Researcher: Which surface of the target does this 71-residue minibinder cover? The target is a two-component response regulator protein from Cystobacterineae, possibly a single domain of it.

Target sequence: MQRVLVLEDDNDLRSLLCDMLLLSGAKSCVSVRSFEDLRRQQEQVPECGLALLDVNLGAGRPSGLDAYHWLRENGFTGRAVFLTGHARSHPVLDQARDLANARVMTKPVGAKDVMALVRELDAPSAS

Starting binder: QPNGPPTPEDEATFRALVQIIDRYIAQAPKPSQRIYDQILDIIDIAGLPNRLRRELKDLLDRSAREAAARQ

Backbone model:
Amino acid sequence: MQRVLVLEDDNDLRSLLCDMLLLSGAKSCVSVRSFEDLRRQQEQVPECGLALLDVNLGAGRPSGLDAYHWLRENGFTGRAVFLTGHARSHPVLDQARDLANARVMTKPVGAKDVMALVRELDAPSAS
Amino acid sequence: QPNGPPTPEDEATFRALVQIIDRYIAQAPKPSQRIYDQILDIIDIAGLPNRLRRELKDLLDRSAREAAARQ
């Protein structure tokens, strides 16, 4: 069982995502609403096997892609999942397609998709 | 939505959503319309058989009405 991280500025969605991940078997959930709050959790980052990163964290704020790069520089080696709104035209998503061990999911996020992400963490990795 | 029998994955998803409804609606002091709408969206796209999806929506509606009556 691994630690998971959720970066999402919507309080209700962030809470629901964490609870669903924990109910699916995650060991613990690092839950943050902003990049600033994420930086305060730096010591926990290397133990995270999964990070759900909202692409849009508010006007004038760092993006989910900025958070991804910071995570990788600070010991994150797990899978990243970028959460995006319905319409897809943001340059961040084009960059995310080329990132190692990363994928994109549209909001709203399905319960089965969340549970599958945790099950993939428990399975031995083929690489 | 298919009407076939639920898989073990479907049953696990159903149980998790029942617990989510309980925590955020049934046991919440003042559940918000926003969290109700988000749970409803999650139920609708979970890919569950029609019977389980309908059961979750009925549970959500009952839980919300009971919470409102406490106000």
């Amino acid at each position: 069982m691994q630690r998971v991280l959720v970066l999402e500025d919507d309080n209700d969605l962030r809470s629901l995502l964490c609870d669903m991940l924990l109910l699916s078997g995650a060991k613990s959930c690092v839950s943050v609403r902003s990049f600033e709050d994420l930086r305060r959790q730096q010591e926990q980052v290397p133990e995270c096997g999964l990070a759900l990163l909202d692409v849009n964290l508010g006007a004038g704020r760092p993006s989910g892609l900025d958070a991804y790069h910071w995570l990788r520089e600070n010991g994150f080696t797990g899978r990243a999942v970028f959460l995006t709104g319905h319409a897809r035209s943001h340059p961040v998503l084009d960059q995310a397609r080329d990132l190692a061990n990363a994928r994109v999911m549209t909001k709203p996020v399905g319960a089965k998709d969340v549970m599958a992400l945790v099950r993939e963490l428990d399975a031995p990795s083929a690489s | 939505q298919p009407n076939g029998p639920p898989t073990p994955e479907d049953e696990a998803t159903f149980r998790a959503l029942v617990q989510i409804i309980d925590r955020y609606i049934a046991q919440a002091p003042k559940p918000s319309q926003r969290i109700y709408d988000q749970i409803l969206d999650i139920i609708d796209i979970a890919g569950l058989p029609n019977r389980l999806r309908r059961e979750l929506k009925d549970l959500l509606d009952r839980s919300a009405r009971e919470a409102a009556a406490r106000q």

Modeller: Two binder helices cover the target's helical stretch from Asp12 to Leu23 and a neighbouring loop and helix from Pro108 to Arg119. The target offers a nonpolar patch, including Leu16, Met20, Leu23 and Ala111, bordered by charged residues. All structures and outcomes here are computed predictions, not laboratory measurements.

Researcher: How does the binder fare with Arg23 to Phe and Ile45 to Met?

Modeller: Arg23 forms a salt bridge with target Asp19, and Ile45 rests on the target's Pro108, Val109 and Gly110. This design scores below the start and has no reliable pose. Phenylalanine cannot pair with a carboxylate, which may explain the drop.

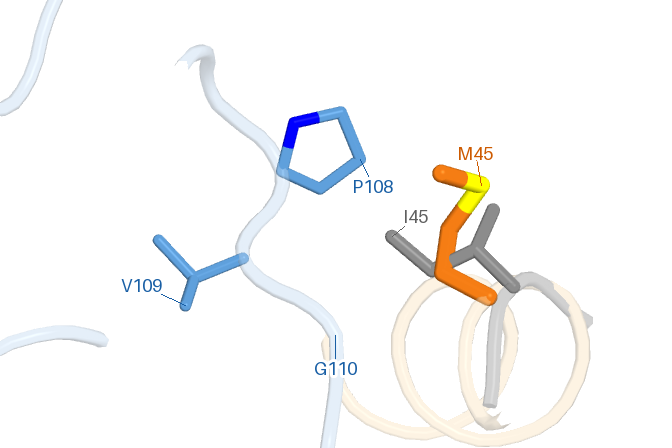
Ile45 to Met is overlaid on the earlier pose, with the old side chain gray, the new one orange, and target Pro108, Val109 and Gly110 blue. Only one of the repeated predictions is pictured each time, with dashes for its possible hydrogen bonds; the description keeps to bonds found in a majority of the models.

Researcher: What about Tyr24 to Asn with Arg34 to Glu?

Modeller: Tyr24 lies against target Leu16 and hydrogen-bonds to Ser15 and Asp19, while Arg34 pairs with the target's Asp10. The result is a poorer predicted binder, of uncertain placement. Asparagine may be too short, and glutamate could repel that aspartate.

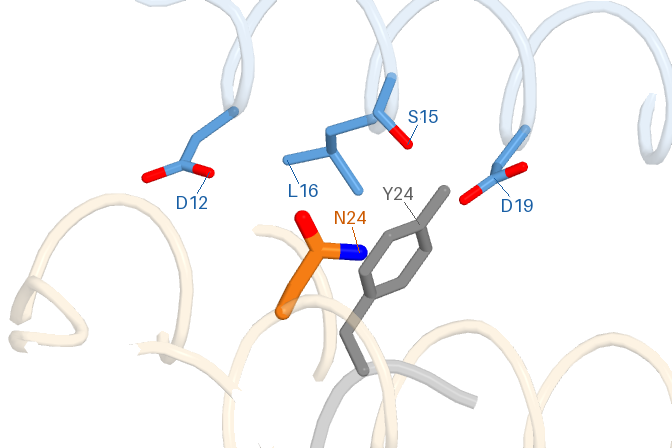
Tyr24 to Asn is shown beside target Ser15, Leu16 and Asp19.

Researcher: And Ile20 to Tyr with Ile45 to Met?

Modeller: Ile20 nestles among target Asp19, Met20 and Leu23, and Ile45 covers the target's Pro108 loop. By the model, this design is far less likely to bind. Its contacts are unresolved, but tyrosine may crowd a space that suits isoleucine.

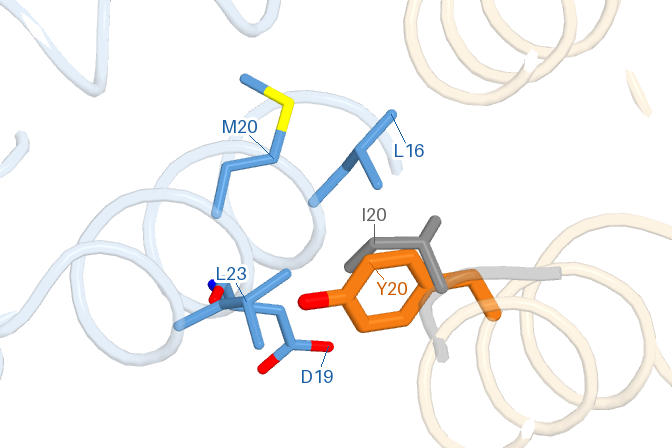
Ile20 to Tyr appears with target Leu16, Asp19, Met20 and Leu23.

Researcher: What happens with Arg23 to Gln and Tyr24 to Leu?

Modeller: Both original residues make polar contacts with target Asp19. The design scores far below the start, with no dependable pose. Removing the charge and the hydroxyl together probably leaves that aspartate poorly partnered.

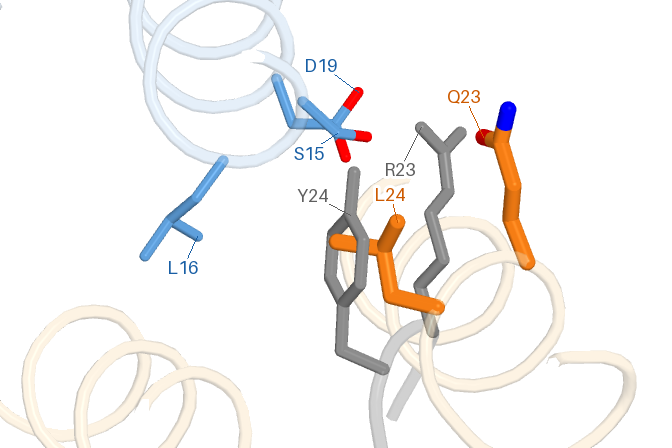
Tyr24 to Leu and Arg23 to Gln are shown with target Ser15, Leu16 and Asp19.

Researcher: How about Leu17 to Tyr and Ile42 to Val?

Modeller: Both residues touch target Ala111, and Ile42 also meets Met20. This is a poorer predicted binder that cannot be placed with confidence. Tyrosine might overfill the nonpolar centre, or valine might leave a gap.

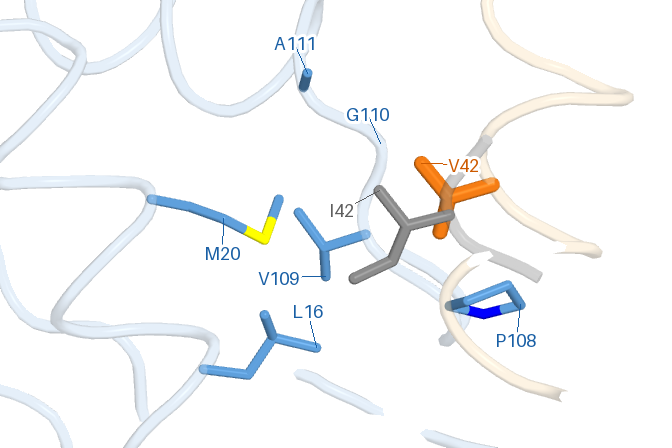
Ile42 to Val is drawn near target Leu16, Met20 and Ala111.

Researcher: What comes of Ile20 to Tyr with Tyr24 to Phe?

Modeller: Ile20 sits against target Met20 and Leu23, and Tyr24 bonds to Ser15 and Asp19. The pair is predicted to be very damaging. No trustworthy structure shows why, though crowding at position 20 could compound the loss of hydrogen bonds at 24.

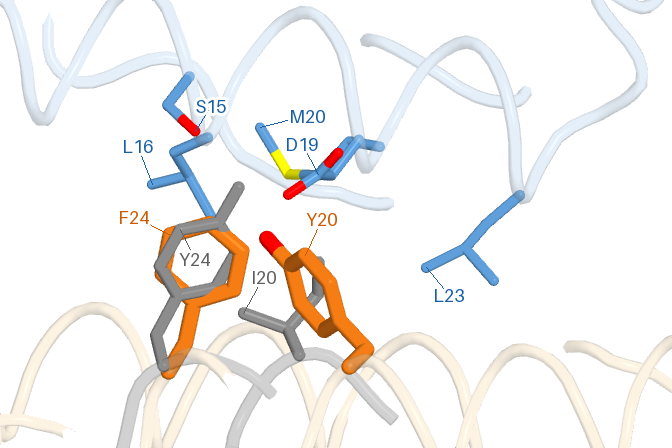
Ile20 to Tyr and Tyr24 to Phe appear alongside target Ser15, Asp19, Met20 and Leu23.

Researcher: And the binder's Asp10 to Asn, with Arg23 to Val?

Modeller: These residues form salt bridges with target Lys112 and Asp19, respectively. The design scores below the start. Its pose is uncertain, but losing both charge pairs is a plausible cause.

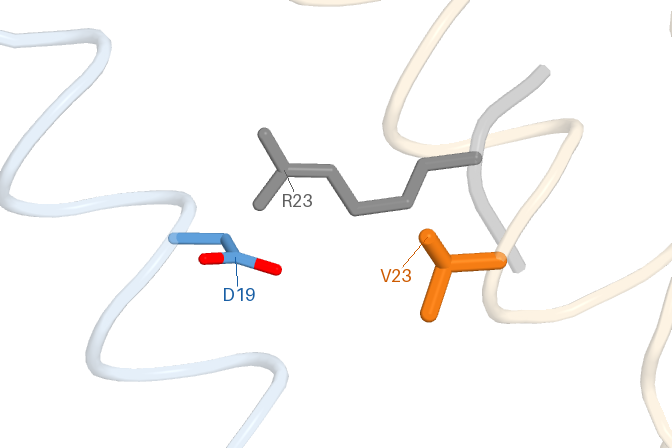
Arg23 to Val is shown with target Asp19.

Researcher: What do Thr13 to Phe and Leu48 to Gln do?

Modeller: Thr13 contacts target Lys112 and Met115, while Leu48, in a binder loop, only grazes that lysine. The model makes this design less likely to bind and leaves its placement unclear. A phenyl ring may be too large for threonine's spot.

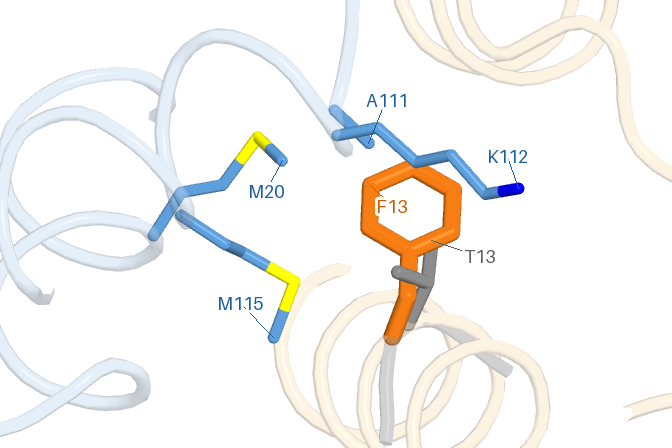
Thr13 to Phe is overlaid on the earlier pose near target Ala111, Lys112 and Met115.

Researcher: What about Ala46 to Leu with Leu48 to Glu?

Modeller: Both residues brush target Lys112, and Ala46 also brushes Ala111. This is a much poorer predicted binder, without a settled pose. Such faint original contacts do not explain so large a drop.

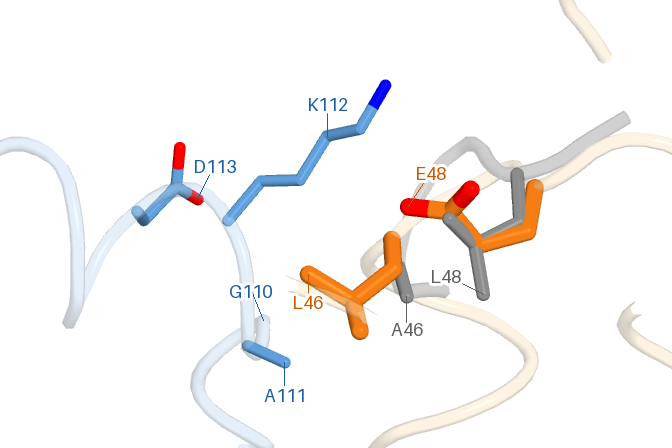
Ala46 to Leu and Leu48 to Glu are overlaid on the earlier pose beside target Gly110 through Asp113.

Researcher: And Ile45 to Met with Ala46 to Arg?

Modeller: Ile45 lies on target Pro108, Val109 and Gly110, and Ala46 just reaches Ala111 and Lys112. The design scores far above the start and becomes the running best. Met45 contacts target Pro108 and Gly110, Arg46 finds no lasting partner, and binder Glu9 now leans on target Lys112. Flexible methionine may fit the loop better than branched isoleucine, though the mutations are not separated. If so, the accompanying changes outweigh that benefit in the earlier Met45 designs.

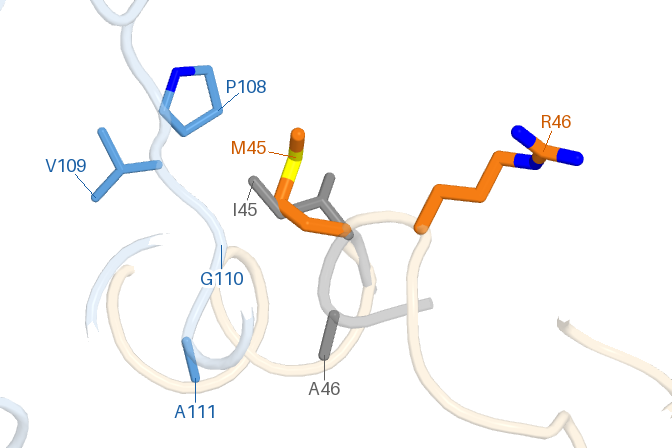
Ile45 to Met and Ala46 to Arg are shown with target Pro108 through Ala111.

Researcher: From that design, what about Tyr24 to Phe and Gln38 to Trp?

Modeller: Tyr24 hydrogen-bonds to target Asp19 and the Ser15 backbone, and Gln38 rests on target Leu13. These mutations are predicted to be very damaging, and no reliable pose emerges. The missing hydroxyl, the bulky tryptophan or both could be responsible.

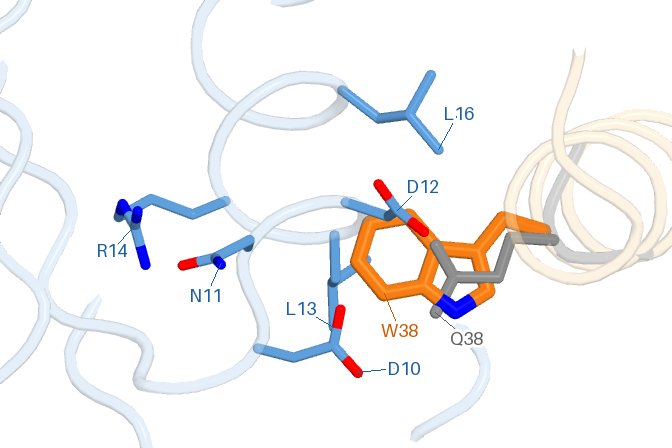
Gln38 to Trp is overlaid on the earlier pose near target Asp10, Asp12 and Leu13.

Researcher: How do Ala16 to Leu and Ile35 to Thr fare?

Modeller: Ala16 fits against target Leu23 and Met115, and Ile35 against target Asp12 and Leu16. The design scores far below the running best, with its contacts unresolved. Leucine may need more room, while threonine offers less nonpolar surface.

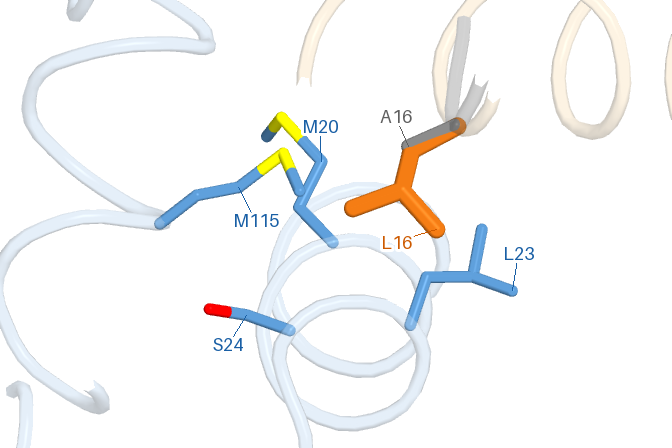
Ala16 to Leu is overlaid on the earlier pose beside target Met20, Leu23 and Met115.

Researcher: What about Tyr24 to His with Arg46 to Ala?

Modeller: Tyr24 engages target Ser15, Leu16 and Asp19, whereas Arg46 has no stable contact. This is a better predicted binder, and it becomes the running best. His24 still touches Ser15 and Leu16 and hydrogen-bonds to Asp19, though the bond to the target backbone is gone. Ala46 skims the target, binder Arg23 lies against Asp19, and Met45 loses touch with target Gly110. A smaller polar ring may suit this site, but the return to alanine could also contribute.

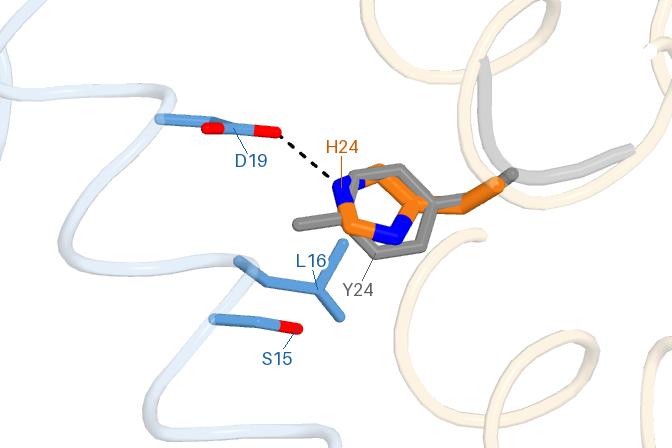
Tyr24 to His is shown with target Ser15, Leu16 and Asp19.

Researcher: And His24 to Lys with Asp41 to Met?

Modeller: His24 bonds to target Asp19, and Asp41 lies against target Pro108. By the model, the design is far less likely to bind than the running best. Yet Lys24 forms a salt bridge with Asp19 and a hydrogen bond to target Ser15, and Met41 still meets Pro108. Binder Arg23 loses its packing against Asp19, perhaps through competition with the lysine, but the contacts do not readily explain the size of the drop.

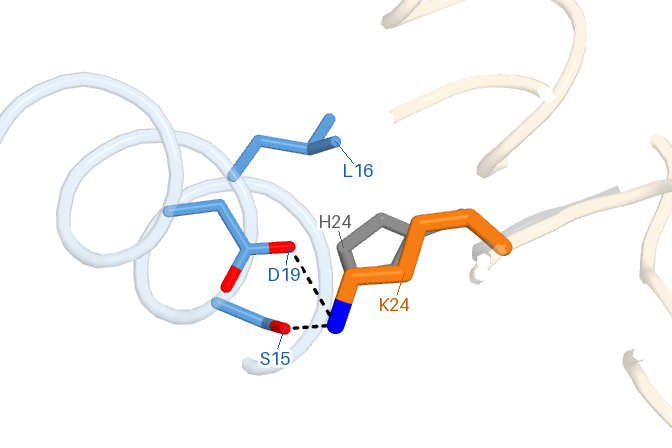
His24 to Lys appears beside target Ser15, Leu16 and Asp19.

Researcher: What happens with Glu9 to Val and Met45 to Gln?

Modeller: Glu9 touches target Lys112 and pairs with Arg119, while Met45 covers target Pro108 and Val109. The design scores below the running best, and the binder shifts. Val9 has no consistent partner, Gln45 moves to target Ala111 and Met115, and binder Asp10 loses its salt bridge to Lys112. Losing a charge pair and a nonpolar loop contact together may let the helices slide.

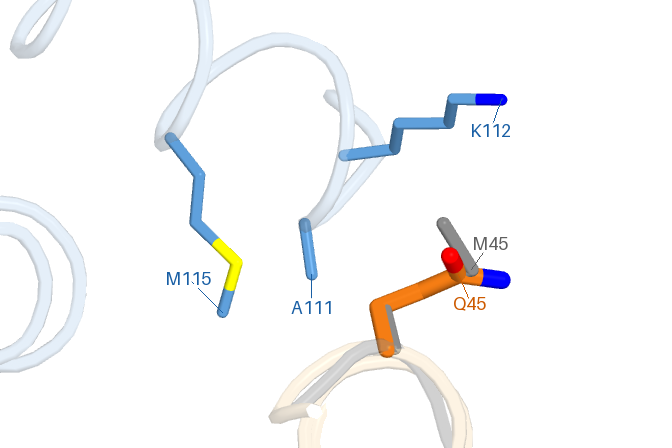
Met45 to Gln is shown near target Ala111, Lys112 and Met115, with the old binder laid onto the new pose.

Researcher: How about Glu9 to Tyr with Met45 to Val?

Modeller: Again, Glu9 pairs with target Arg119 and Met45 rests on the Pro108 loop. This combination is predicted to be very damaging and gives no dependable pose. Tyrosine lacks the negative charge, and valine may be too short to cover the loop.

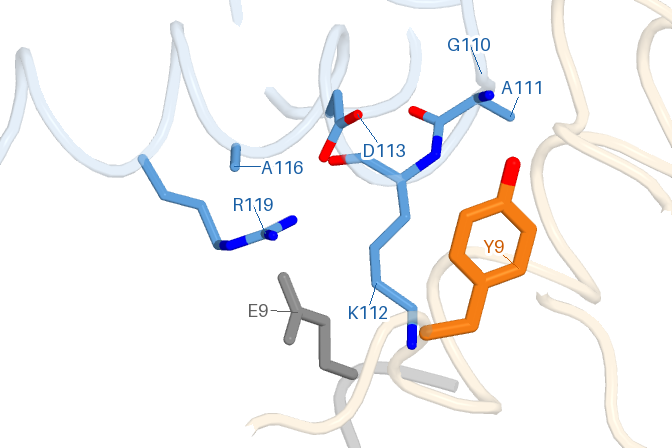
Glu9 to Tyr is overlaid on the earlier pose near target Lys112, Ala116 and Arg119.

Researcher: Which design is best overall?

Modeller: The one carrying Tyr24 to His and Ile45 to Met, with alanine restored at position 46. It is a far better predicted binder than the start, and its interface is modelled with confidence.

Final binder: QPNGPPTPEDEATFRALVQIIDRHIAQAPKPSQRIYDQILDIIDMAGLPNRLRRELKDLLDRSAREAAARQ

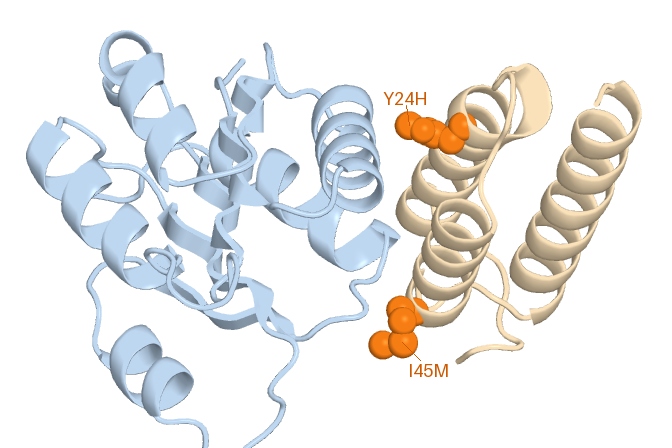
The whole final complex shows the target in pale blue and the binder in pale orange, with side chains that differ from the start as orange spheres.

Researcher: What does this target want from a binder?

Modeller: The predictions favor a closely fitted nonpolar centre. Binder Ala16, Leu17, Ile20, Ile35, Ile39 and Ile42 cover target Leu16, Met20, Leu23 and Ala111, while binder Met45 lays a flexible nonpolar chain on the Pro108 loop. Target Asp19 appears best served by arginine at binder position 23 and a hydrogen-bonding ring at 24, histidine in the best design. Around the edge, binder Glu9, Asp10 and Arg34 supply opposite charges to target Arg119, Lys112 and Asp10, respectively.

The predictions disfavor designs that remove those charges, add bulk at binder positions 13, 16, 17, 20 or 38, or place Phe, Leu, Asn or Lys at 24, or Val or Gln at 45. Because the mutations come in pairs, each preference at a single position remains an inference.